# Reshaping an antibody Fv against a DUF4248 protein

The target was a DUF4248 domain-containing protein from Parabacteroides.

Target sequence: MEETRNYTRVWAFYELALCYFPESTPKVASEKLRRWINESGNLKDKLLALDWKPGKKLLTPRQSTCIFDHLGEP

Starting Fv, numbered sequentially along each chain: VH: EVQLVESGGGLVQPGGSLRLSCAASGFTISGYAMSWVRQAPGKGLEWVSLIFKTGYALYADSVKGRFIISRDNSKNTLYLQMNSLRAEDTAVYYCARARLPRGMGVWGQGTTVTVSS VL: DIQLTQSPSFLSASVGDRVTITCRASQGIDNDLAWYQQKPGKAPKLLIYGASKLRSGVPSRFSGSGSGTEFKLTISSLQPEDFATYYCQQNYRLTPWTFGQGTRLEIK

Modelled complex:
């Protein structure tokens, strides 16, 4: 049995965060995801190389895929 | 059926090395974060290491610099290379499949490492 | 590091009893707490994640509550198969993941 989710579209940052933290408010989920990005090795550097700006509300498909590929299944 | 089976434990002298293996079946380890957790005799659980989907690894301070987590996707197997072993590394070592927001939902049966003169 | 302290460390109870185990975090962790059950000689089993989400296949007599720094695992009517050691674990911080010291639940 294998379960996959496709993040090949534009995501709001809070929307992606709620995939990982569905029990949190959008604000808290975003704060948690941002903390995990900082703690998860070089994920932040990879996102910055994909033109991610901390504080931006939208993620490009490449940025959202980068998060999913690093952190794994929500 | 999802399973994890550890092997490679045994008796080793302080300063020695051991490599633990964790064979996965029913899923592909390259799609998940994977973890090692240990439990000293009569003691609680202690997180040892985590490897992300991308291959980046995190370690507990007590093992950093001595242990290396890795995986071989072609063999669907997770490894823990343990070097410079100490008496306090004596434990049952479990491998686990992690979902970072949830925890460790799939565990192996454990393999025992004893570090003794 | 986030320290998790469980209370009690040891609990003796009878079948049918309502049992509550507490886990206290050294700092706020929102709802990022999991509970595991471990029987002697076996691997731990994930029961609850996100403080209160019951994992599929876990009996409904198990429930979790709390947020911030104080969390509880409750067994509403203890069954013979529930005698085990219970661990809380936080995933608020990835470096490192930490467990509580365990609560051993035994038959009275």
């Amino acid at each position: 049995m294998e379960e996959t989710r496709n993040y090949t579209r534009v995501w709001a940052f809070y929307e992606l965060a709620l995939c990982y933290f569905p029990e949190s408010t959008p604000k808290v989920a975003s704060e948690k995801l941002r903390r995990w990005i900082n703690e998860s090795g070089n994920l932040k550097d990879k996102l910055l190389a994909l033109d991610w700006k901390p504080g931006k509300k939208l993620l490009t498909p490449r940025q959202s895929t980068c998060i999913f590929d690093h952190l794994g299944e929500p | 059926e999802v399973q994890l089976v550890e092997s490679g434990g045994g008796l080793v002298q302080p300063g020695g090395s051991l490599r633990l293996s964790c064979a996965a079946s029913g899923f592909t380890i390259s799609g998940y974060a994977m973890s090692w957790v240990r439990q000293a005799p009569g003691k609680g659980l202690e997180w040892v290491s985590l490897i992300f989907k991308t291959g980046y690894a995190l370690y507990a301070d007590s093992v950093k610099g001595r242990f290396i987590i890795s995986r071989d996707n072609s063999k669907n197997t997770l490894y823990l290379q343990m070097n410079s072993l100490r008496a306090e590394d004596t434990a049952v070592y479990y491998c686990a499949r992690a979902r970072l927001p949830r925890g460790m939902g799939v565990w192996g049966q454990g393999t025992t490492v004893t570090v003794s003169s | 590091d986030i320290q998790l302290t469980q209370s009690p460390s040891f609990l003796s109870a009878s079948v049918g009893d309502r049992v509550t185990i507490t886990c206290r975090a050294s700092q706020g962790i929102d709802n990022d707490l999991a509970w595991y059950q471990q029987k002697p000689g076996k691997a731990p089993k994930l029961l609850i994640y996100g403080a209160s989400k019951l994992r599929s296949g876990v009996p409904s007599r198990f429930s979790g509550s709390g947020s911030g720094t104080e969390f509880k695992l409750t067994i509403s009517s203890l069954q013979p198969e529930d005698f085990a050691t219970y661990y809380c674990q936080q995933n608020y911080r990835l470096t490192p993941w930490t467990f509580g010291q365990g609560t051993r639940l035994e038959i009275k």

All structures and binding changes described here were computed, not measured in a laboratory.

## Round 1

The first variant combined heavy-chain K53N/P101L with light-chain Y92Q/L94H. Heavy-chain K53 had rested against target D69, and P101 against target Y20, W36 and P74. Light-chain Y92 had hydrogen-bonded to target R35, while L94 met target W36 and E39.

Predicted affinity was far lower than for the starting design, which remained the incumbent. No reliable binding arrangement emerged, so the loss could not be traced to any one replacement.

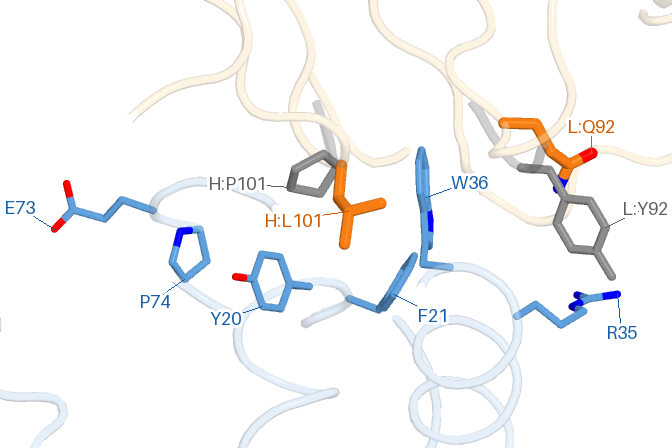
Heavy-chain P101L and light-chain Y92Q, with old side chains in gray, new ones in orange, and target residues including Y20, R35, W36 and P74 in blue. Each close-up shows one of several predicted models, with close polar atoms joined by dashes; the text counts only contacts that most of the models share.

## Round 2

Light-chain Y92F removed the hydroxyl from a tyrosine that had lain against target R35 and hydrogen-bonded to it through both side chain and backbone.

The complex was predicted to be about as stable as before, and the incumbent stayed. Phenylalanine kept the packing and the backbone bond, suggesting that the hydroxyl had contributed little.

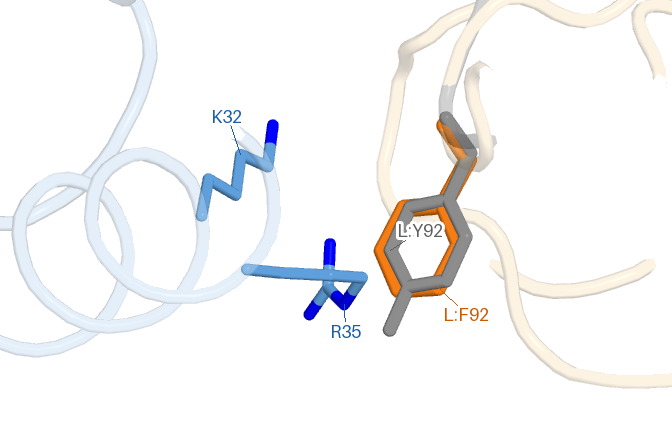
Light-chain Y92F beside target K32 and R35.

## Round 3

Heavy-chain K53I/T54H/Y56L came with light-chain K53H. The original heavy-chain residues had touched target D69, H70 and G41, respectively, with a hydrogen bond to H70. Light-chain K53 had formed a salt bridge with target E23.

These replacements produced much weaker predicted binding and were dropped. The Fv could not be placed with confidence. Disrupted polar contacts were a possible cause, but the individual effects remained unknown.

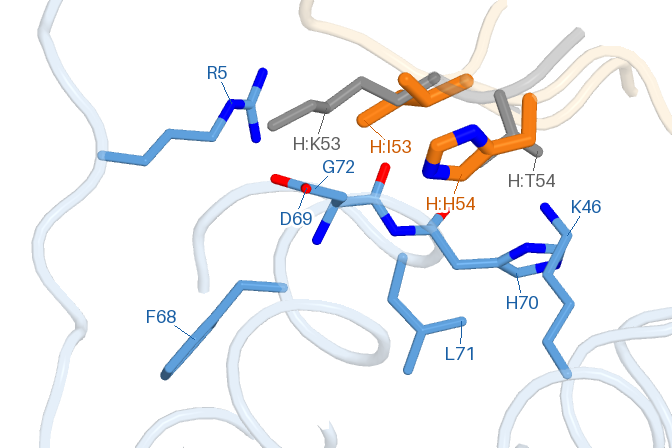
Heavy-chain K53I/T54H near target F68, D69, H70 and L71.

## Round 4

Heavy-chain K53R/R99H altered two residues facing the target's C-terminal end. The lysine had leaned on target D69, and the arginine had hydrogen-bonded to the backbone of target P74.

Incorporating the pair boosted predicted affinity, and this variant became the incumbent. Heavy-chain R53 bonded to the backbone of target D69 and also reached G72. Heavy-chain H99 bonded to the backbone of target E73 and P74 and lay against P74, which heavy-chain P101 no longer did. Fuller engagement of the target backbone probably helped, although neither replacement was tested alone.

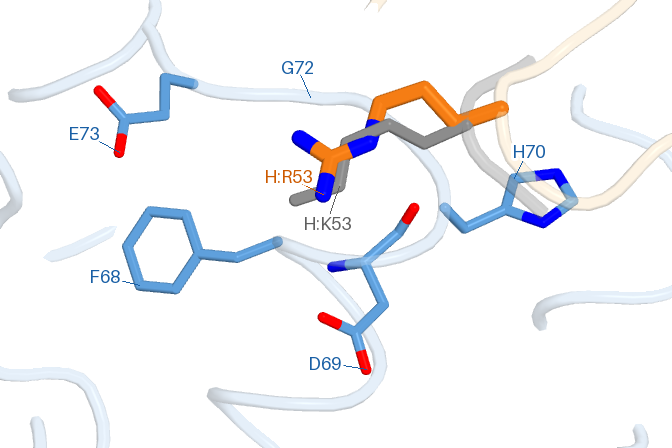
Heavy-chain K53R with target D69, G72 and their neighbours.

## Round 5

Heavy-chain Y56S put a small polar side chain in place of a ring that had sat against target loop residues G41 and N42.

The variant's computed affinity was higher than the incumbent's, so the serine was carried forward. It hydrogen-bonded to the backbone of target N42, while light-chain L94 gained packing against target E39 and S40. Removing the ring may have let the Fv settle more closely against this loop.

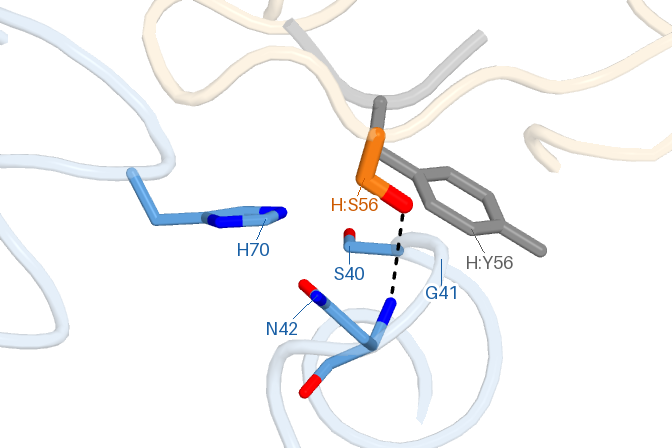
Heavy-chain Y56S beside target S40, G41, N42 and H70.

## Round 6

Heavy-chain F52W/L100M was paired with light-chain N31T/N91G. Heavy-chain F52 had contacted target S40 and H70, and L100 target W36 and L71. Light-chain N31 had hydrogen-bonded to target K32, whereas N91 only grazed target W36.

With these replacements, the modelled complex was far less stable, and the incumbent stood. There was no dependable structure to explain why. Crowding by the larger tryptophan was one possibility among several.

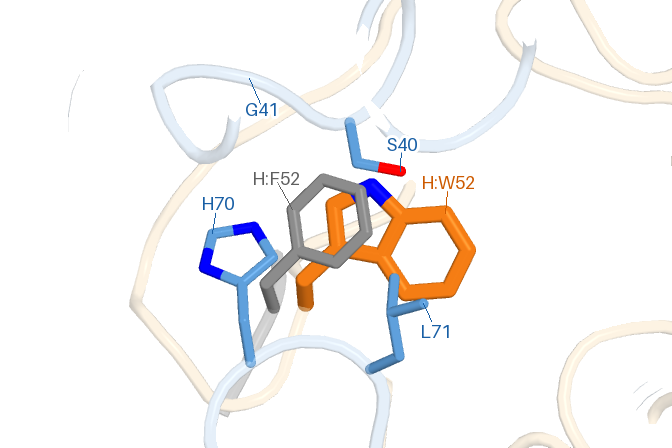
Heavy-chain F52W, laid onto the earlier design's pose, near target S40, G41, H70 and L71.

## Round 7

This round joined heavy-chain A33N/G105E to light-chain R93D/W97L. Of the old residues, only light-chain R93 had made steady target contact, forming a salt bridge with target E39 while pressing against the like-charged R35.

The result was tighter predicted binding, and all four replacements entered the incumbent. Light-chain D93 now paired with target R35, at the price of sitting near the acidic E39. Heavy-chain N33 hydrogen-bonded to the backbone of target L71. Heavy-chain E105 and light-chain L97 made no lasting target contact.

Elsewhere, heavy-chain P101 regained target P74, and the light-chain N91 backbone bonded to target W36. Light-chain Y92 lost its backbone bond to target R35, and L94 its packing against target E39 and S40. The new polar contacts plausibly outweighed the losses, but no single replacement could be credited.

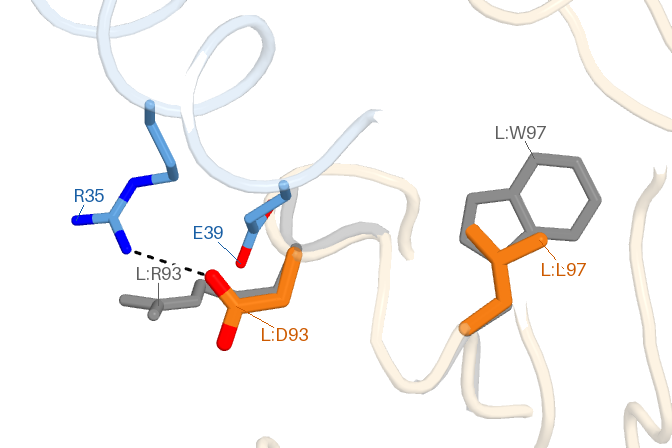
Light-chain R93D/W97L with target R35 and E39.

## Round 8

Light-chain N31Q/L94E lengthened an asparagine that had bonded to target K32 and put a charge where leucine had rested on target W36.

Incorporating both sharply reduced predicted affinity, and neither was kept. Light-chain Q31 lost the bond and merely brushed target E23. E94 retained the leucine's contacts and added a hydrogen bond to target S40, but heavy-chain P101 lost target P74 and light-chain N91 its bond to target W36. These losses, or the cost of stripping water from a carboxylate beside tryptophan, may have outweighed the added bond.

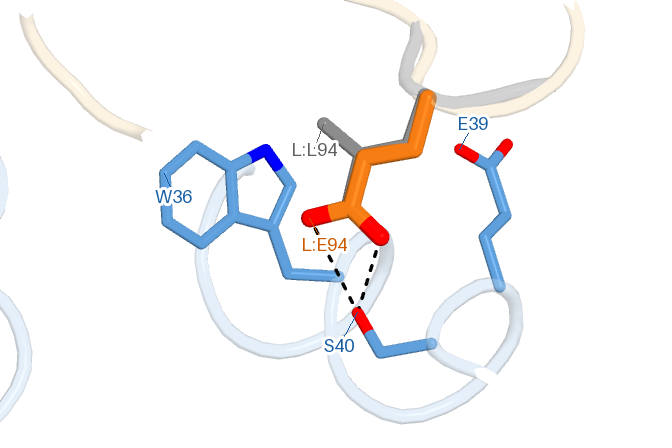
Light-chain L94E near target W36, E39 and S40.

## Round 9

Heavy-chain F52G/R53D changed adjacent CDR-H2 residues. The phenylalanine had covered target S40 and H70, and the arginine had engaged target D69 and G72.

Expected affinity was far lower than for the incumbent, which was retained. No trustworthy pose was found. Removing a ring and placing an acid near target D69 could each have been costly.

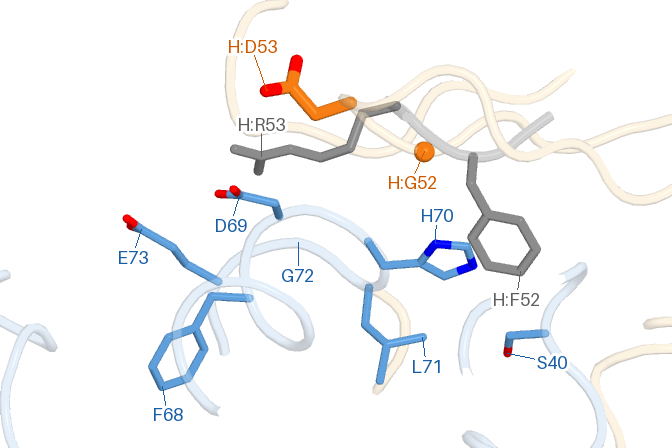
Heavy-chain F52G/R53D with target S40, D69, H70 and G72.

## Round 10

Heavy-chain L100I moved the branch point of a side chain that had nestled against target W36 and L71.

The complex was predicted to be less stable, so leucine stayed. Isoleucine still touched target W36 but no longer reached L71. Because the two side chains share size and hydrophobic character, shape was the likely difference.

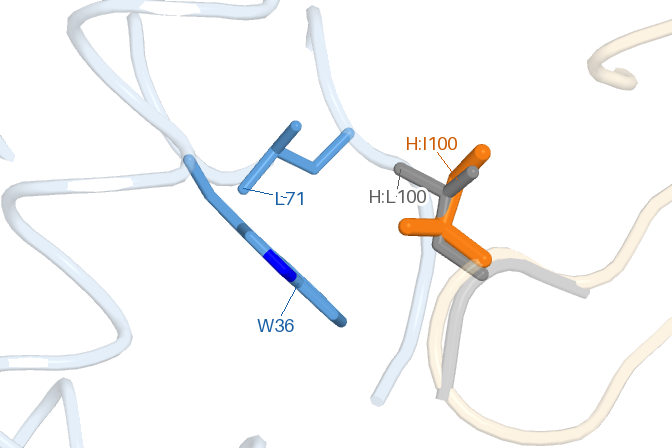
Heavy-chain L100I beside target W36 and L71.

## Round 11

Heavy-chain R53M accompanied light-chain Y92W. The arginine had bonded to the backbone of target D69 and touched G72, while the tyrosine had lain along target K32 and R35.

Together they produced weaker modelled binding and were set aside. Tryptophan preserved the tyrosine's contacts, but methionine, whose side chain cannot donate a hydrogen bond, only skimmed target D69, H70 and G72. This pointed toward the heavy-chain replacement without isolating it.

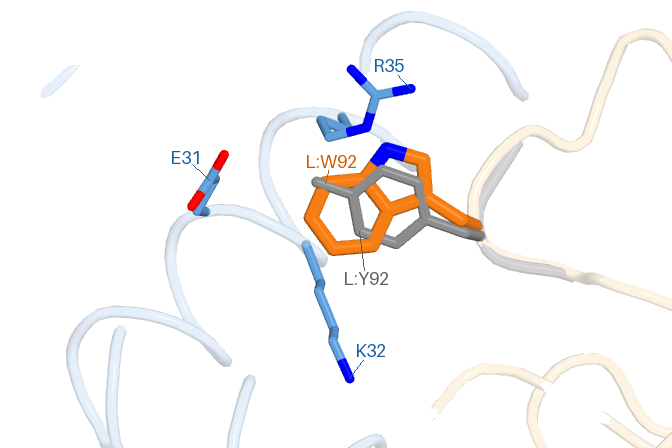
Light-chain Y92W near target E31, K32 and R35.

## Round 12

Heavy-chain S56D/H99N was combined with light-chain D93R/T95S. Heavy-chain S56 had bonded to the target backbone at N42, and H99 at E73 and P74. Light-chain D93 had paired with target R35, while T95 scarcely reached target E39.

Incorporating the set reduced computed affinity, leaving the incumbent in place. Heavy-chain D56 kept its bond and pressed on target G41 and N42, but N99 lost target P74. Light-chain R93 again paired with target E39 beside the like-charged R35, and S95 stayed peripheral. The lost contact and the restored positive charge were both plausible contributors.

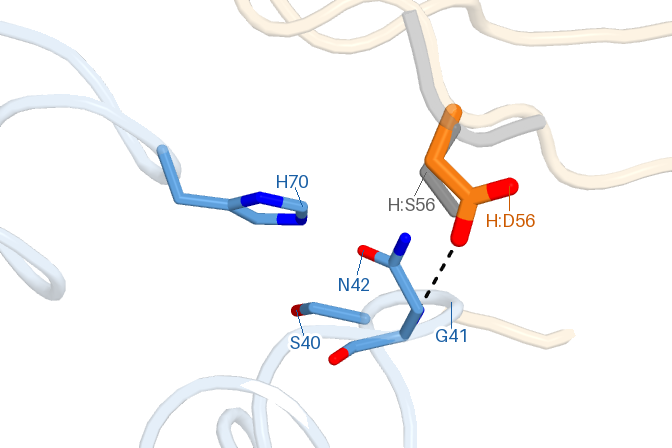
Heavy-chain S56D with target S40, G41, N42 and H70.

## Round 13

Heavy-chain L100T came with light-chain D30Q/Y92L/L94D. Both leucines had contacted target W36. Light-chain D30 had formed a hydrogen bond with target S24 and a salt bridge with target K32, and Y92 had rested on target K32 and R35.

This combination gave much weaker predicted binding and was discarded. Its placement on the target was uncertain. Polar groups around target W36 and the removal of a charge partner for K32 may both have hurt.

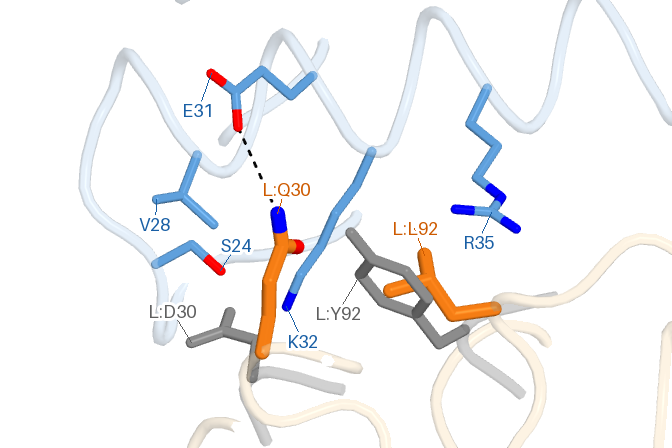
Light-chain D30Q/Y92L near target S24, K32 and R35.

## Round 14

Light-chain D30R/Y92R introduced two positive charges. The aspartate had engaged target S24 and K32, and the tyrosine target K32 and R35.

The variant's predicted affinity was far lower, and the incumbent held. Both arginines formed salt bridges with target E31, but the bonds to target S24 and K32 vanished, and light-chain R92 sat close to target R35. Heavy-chain P101 also lost target P74. The new salt bridges apparently could not compensate for adding positive charge beside two basic residues.

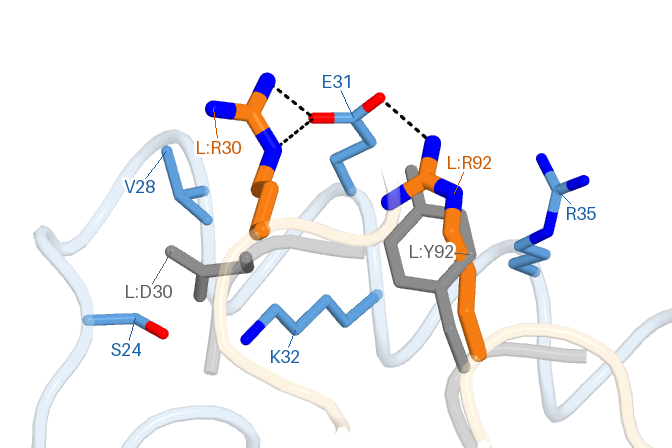
Light-chain D30R/Y92R with target S24, V28, E31, K32 and R35.

## Round 15

Light-chain T95N exchanged one polar residue for another at a position in only marginal contact with target E39.

The complex was expected to be about as stable as before, so threonine remained. Asparagine was equally marginal. Light-chain Y92 gained a backbone bond to target W36 and D93 gained packing against target E39, while heavy-chain H99 lost its packing against target P74. These shifts seemed to have little net effect.

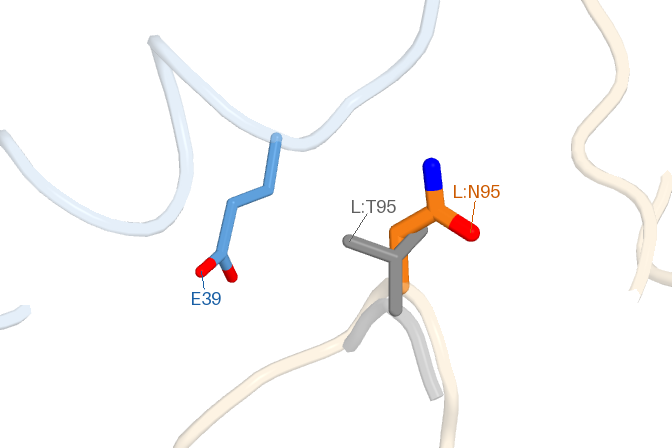
Light-chain T95N beside target E39.

## Round 16

Heavy-chain N33R/R53E was joined to light-chain Y92H/L94Y. The old heavy-chain residues had bonded to the target backbone at L71 and D69, respectively. Light-chain Y92 had touched target K32 and R35, and L94 target W36 and E39.

Incorporating all four greatly reduced predicted affinity, and none was retained. No convincing pose emerged to assign the cause, although an acid near target D69 echoed round 9.

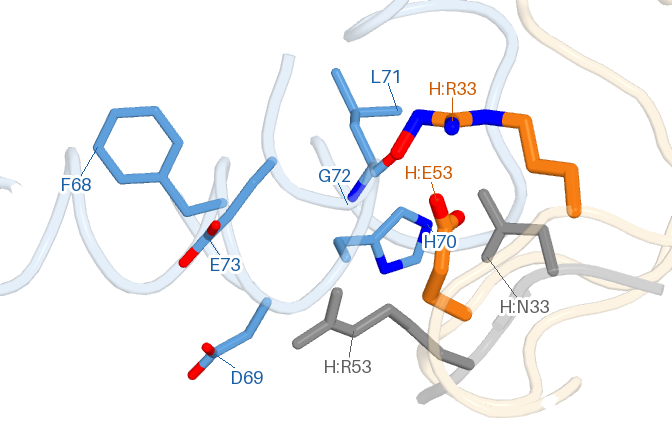
Heavy-chain N33R/R53E near target D69, H70, L71 and G72.

## Round 17

Heavy-chain S56F placed an aromatic ring where serine had hydrogen-bonded to the backbone of target N42.

The replacement produced weaker computed binding, and serine stayed. Phenylalanine lay against target G41 and N42 without that bond, much as tyrosine had. Added light-chain contacts with target V28, W36 and E39 did not make up the difference. Together with round 5, this suggested that the loop suited a small hydrogen-bonding residue better than a ring.

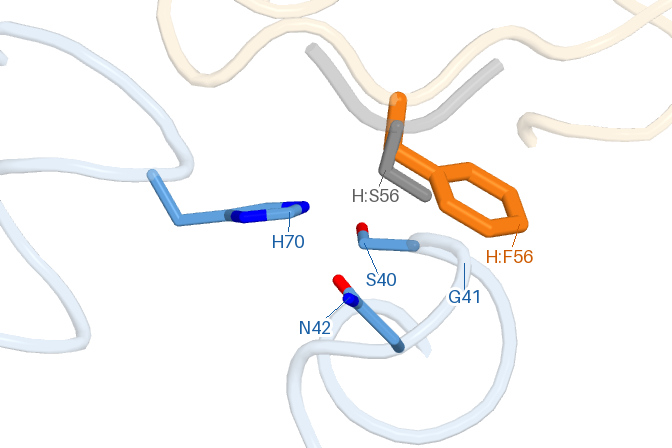
Heavy-chain S56F beside target S40, G41, N42 and H70.

## Round 18

Heavy-chain N33Q/R53N/H99G/L100I altered all three heavy-chain CDRs. N33, R53 and H99 had bonded to the target backbone between D69 and P74, and L100 had touched target W36 and L71.

Modelled affinity was far lower than for the incumbent, which stood. Heavy-chain Q33 kept its bond, but N53 only brushed target D69 and H70, G99 had no steady contact, and I100 again lost target L71. The accumulated losses probably explained the drop, despite extra packing of light-chain L94 against target E39.

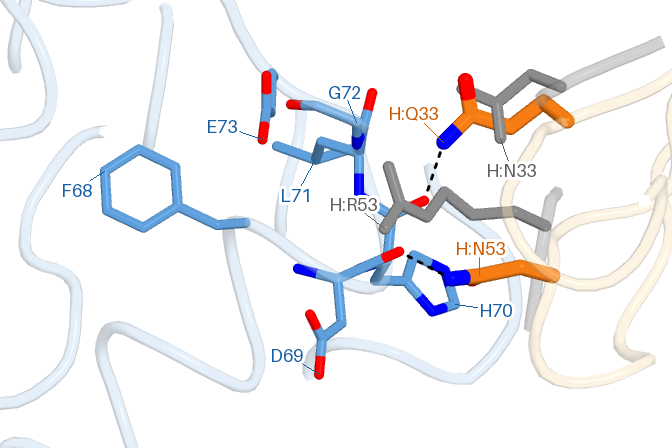
Heavy-chain N33Q/R53N with target D69, H70, L71 and G72.

## The resulting design

The best design was the incumbent from round 7, predicted to bind far better than the starting Fv. It carried heavy-chain A33N/K53R/Y56S/R99H/G105E and light-chain R93D/W97L.

Final sequence: VH: EVQLVESGGGLVQPGGSLRLSCAASGFTISGYNMSWVRQAPGKGLEWVSLIFRTGSALYADSVKGRFIISRDNSKNTLYLQMNSLRAEDTAVYYCARAHLPRGMEVWGQGTTVTVSS VL: DIQLTQSPSFLSASVGDRVTITCRASQGIDNDLAWYQQKPGKAPKLLIYGASKLRSGVPSRFSGSGSGTEFKLTISSLQPEDFATYYCQQNYDLTPLTFGQGTRLEIK

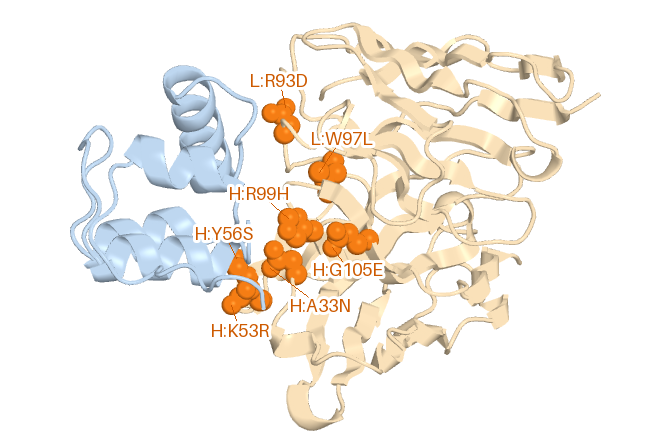
The whole final complex, with the target in pale blue, the binder in pale orange and side chains that differ from the start as orange spheres.

## What the predictions favored

Along the target's C-terminal stretch, the predictions favored side chains that hydrogen-bond to backbone: heavy-chain N33, R53 and H99. Each arrived alongside other replacements, so their separate worth remained uncertain. Heavy-chain F52 and T54 held target H70, and serine at heavy-chain position 56 suited the target's N42 loop better than either ring tried.

Around target W36, the favored side chains were nonpolar: heavy-chain L100 and P101 and light-chain L94. Shape appeared to matter too, since leucine at heavy-chain position 100 reached target L71 where isoleucine did not.

On the light chain, the favored design matched the target's charges, with D30 and D32 facing target K32, D93 facing target R35, and K53 facing target E23. Light-chain N31 added a hydrogen bond to target K32, and position 92 supplied a ring whose hydroxyl seemed dispensable in the starting design.

The clearest things to avoid were a ring at heavy-chain position 56 and isoleucine at heavy-chain position 100. On the less direct evidence of combined replacements, the predictions also disfavored giving up heavy-chain R53, placing acids beside target W36 or D69, and bringing positive charge near target K32 and R35.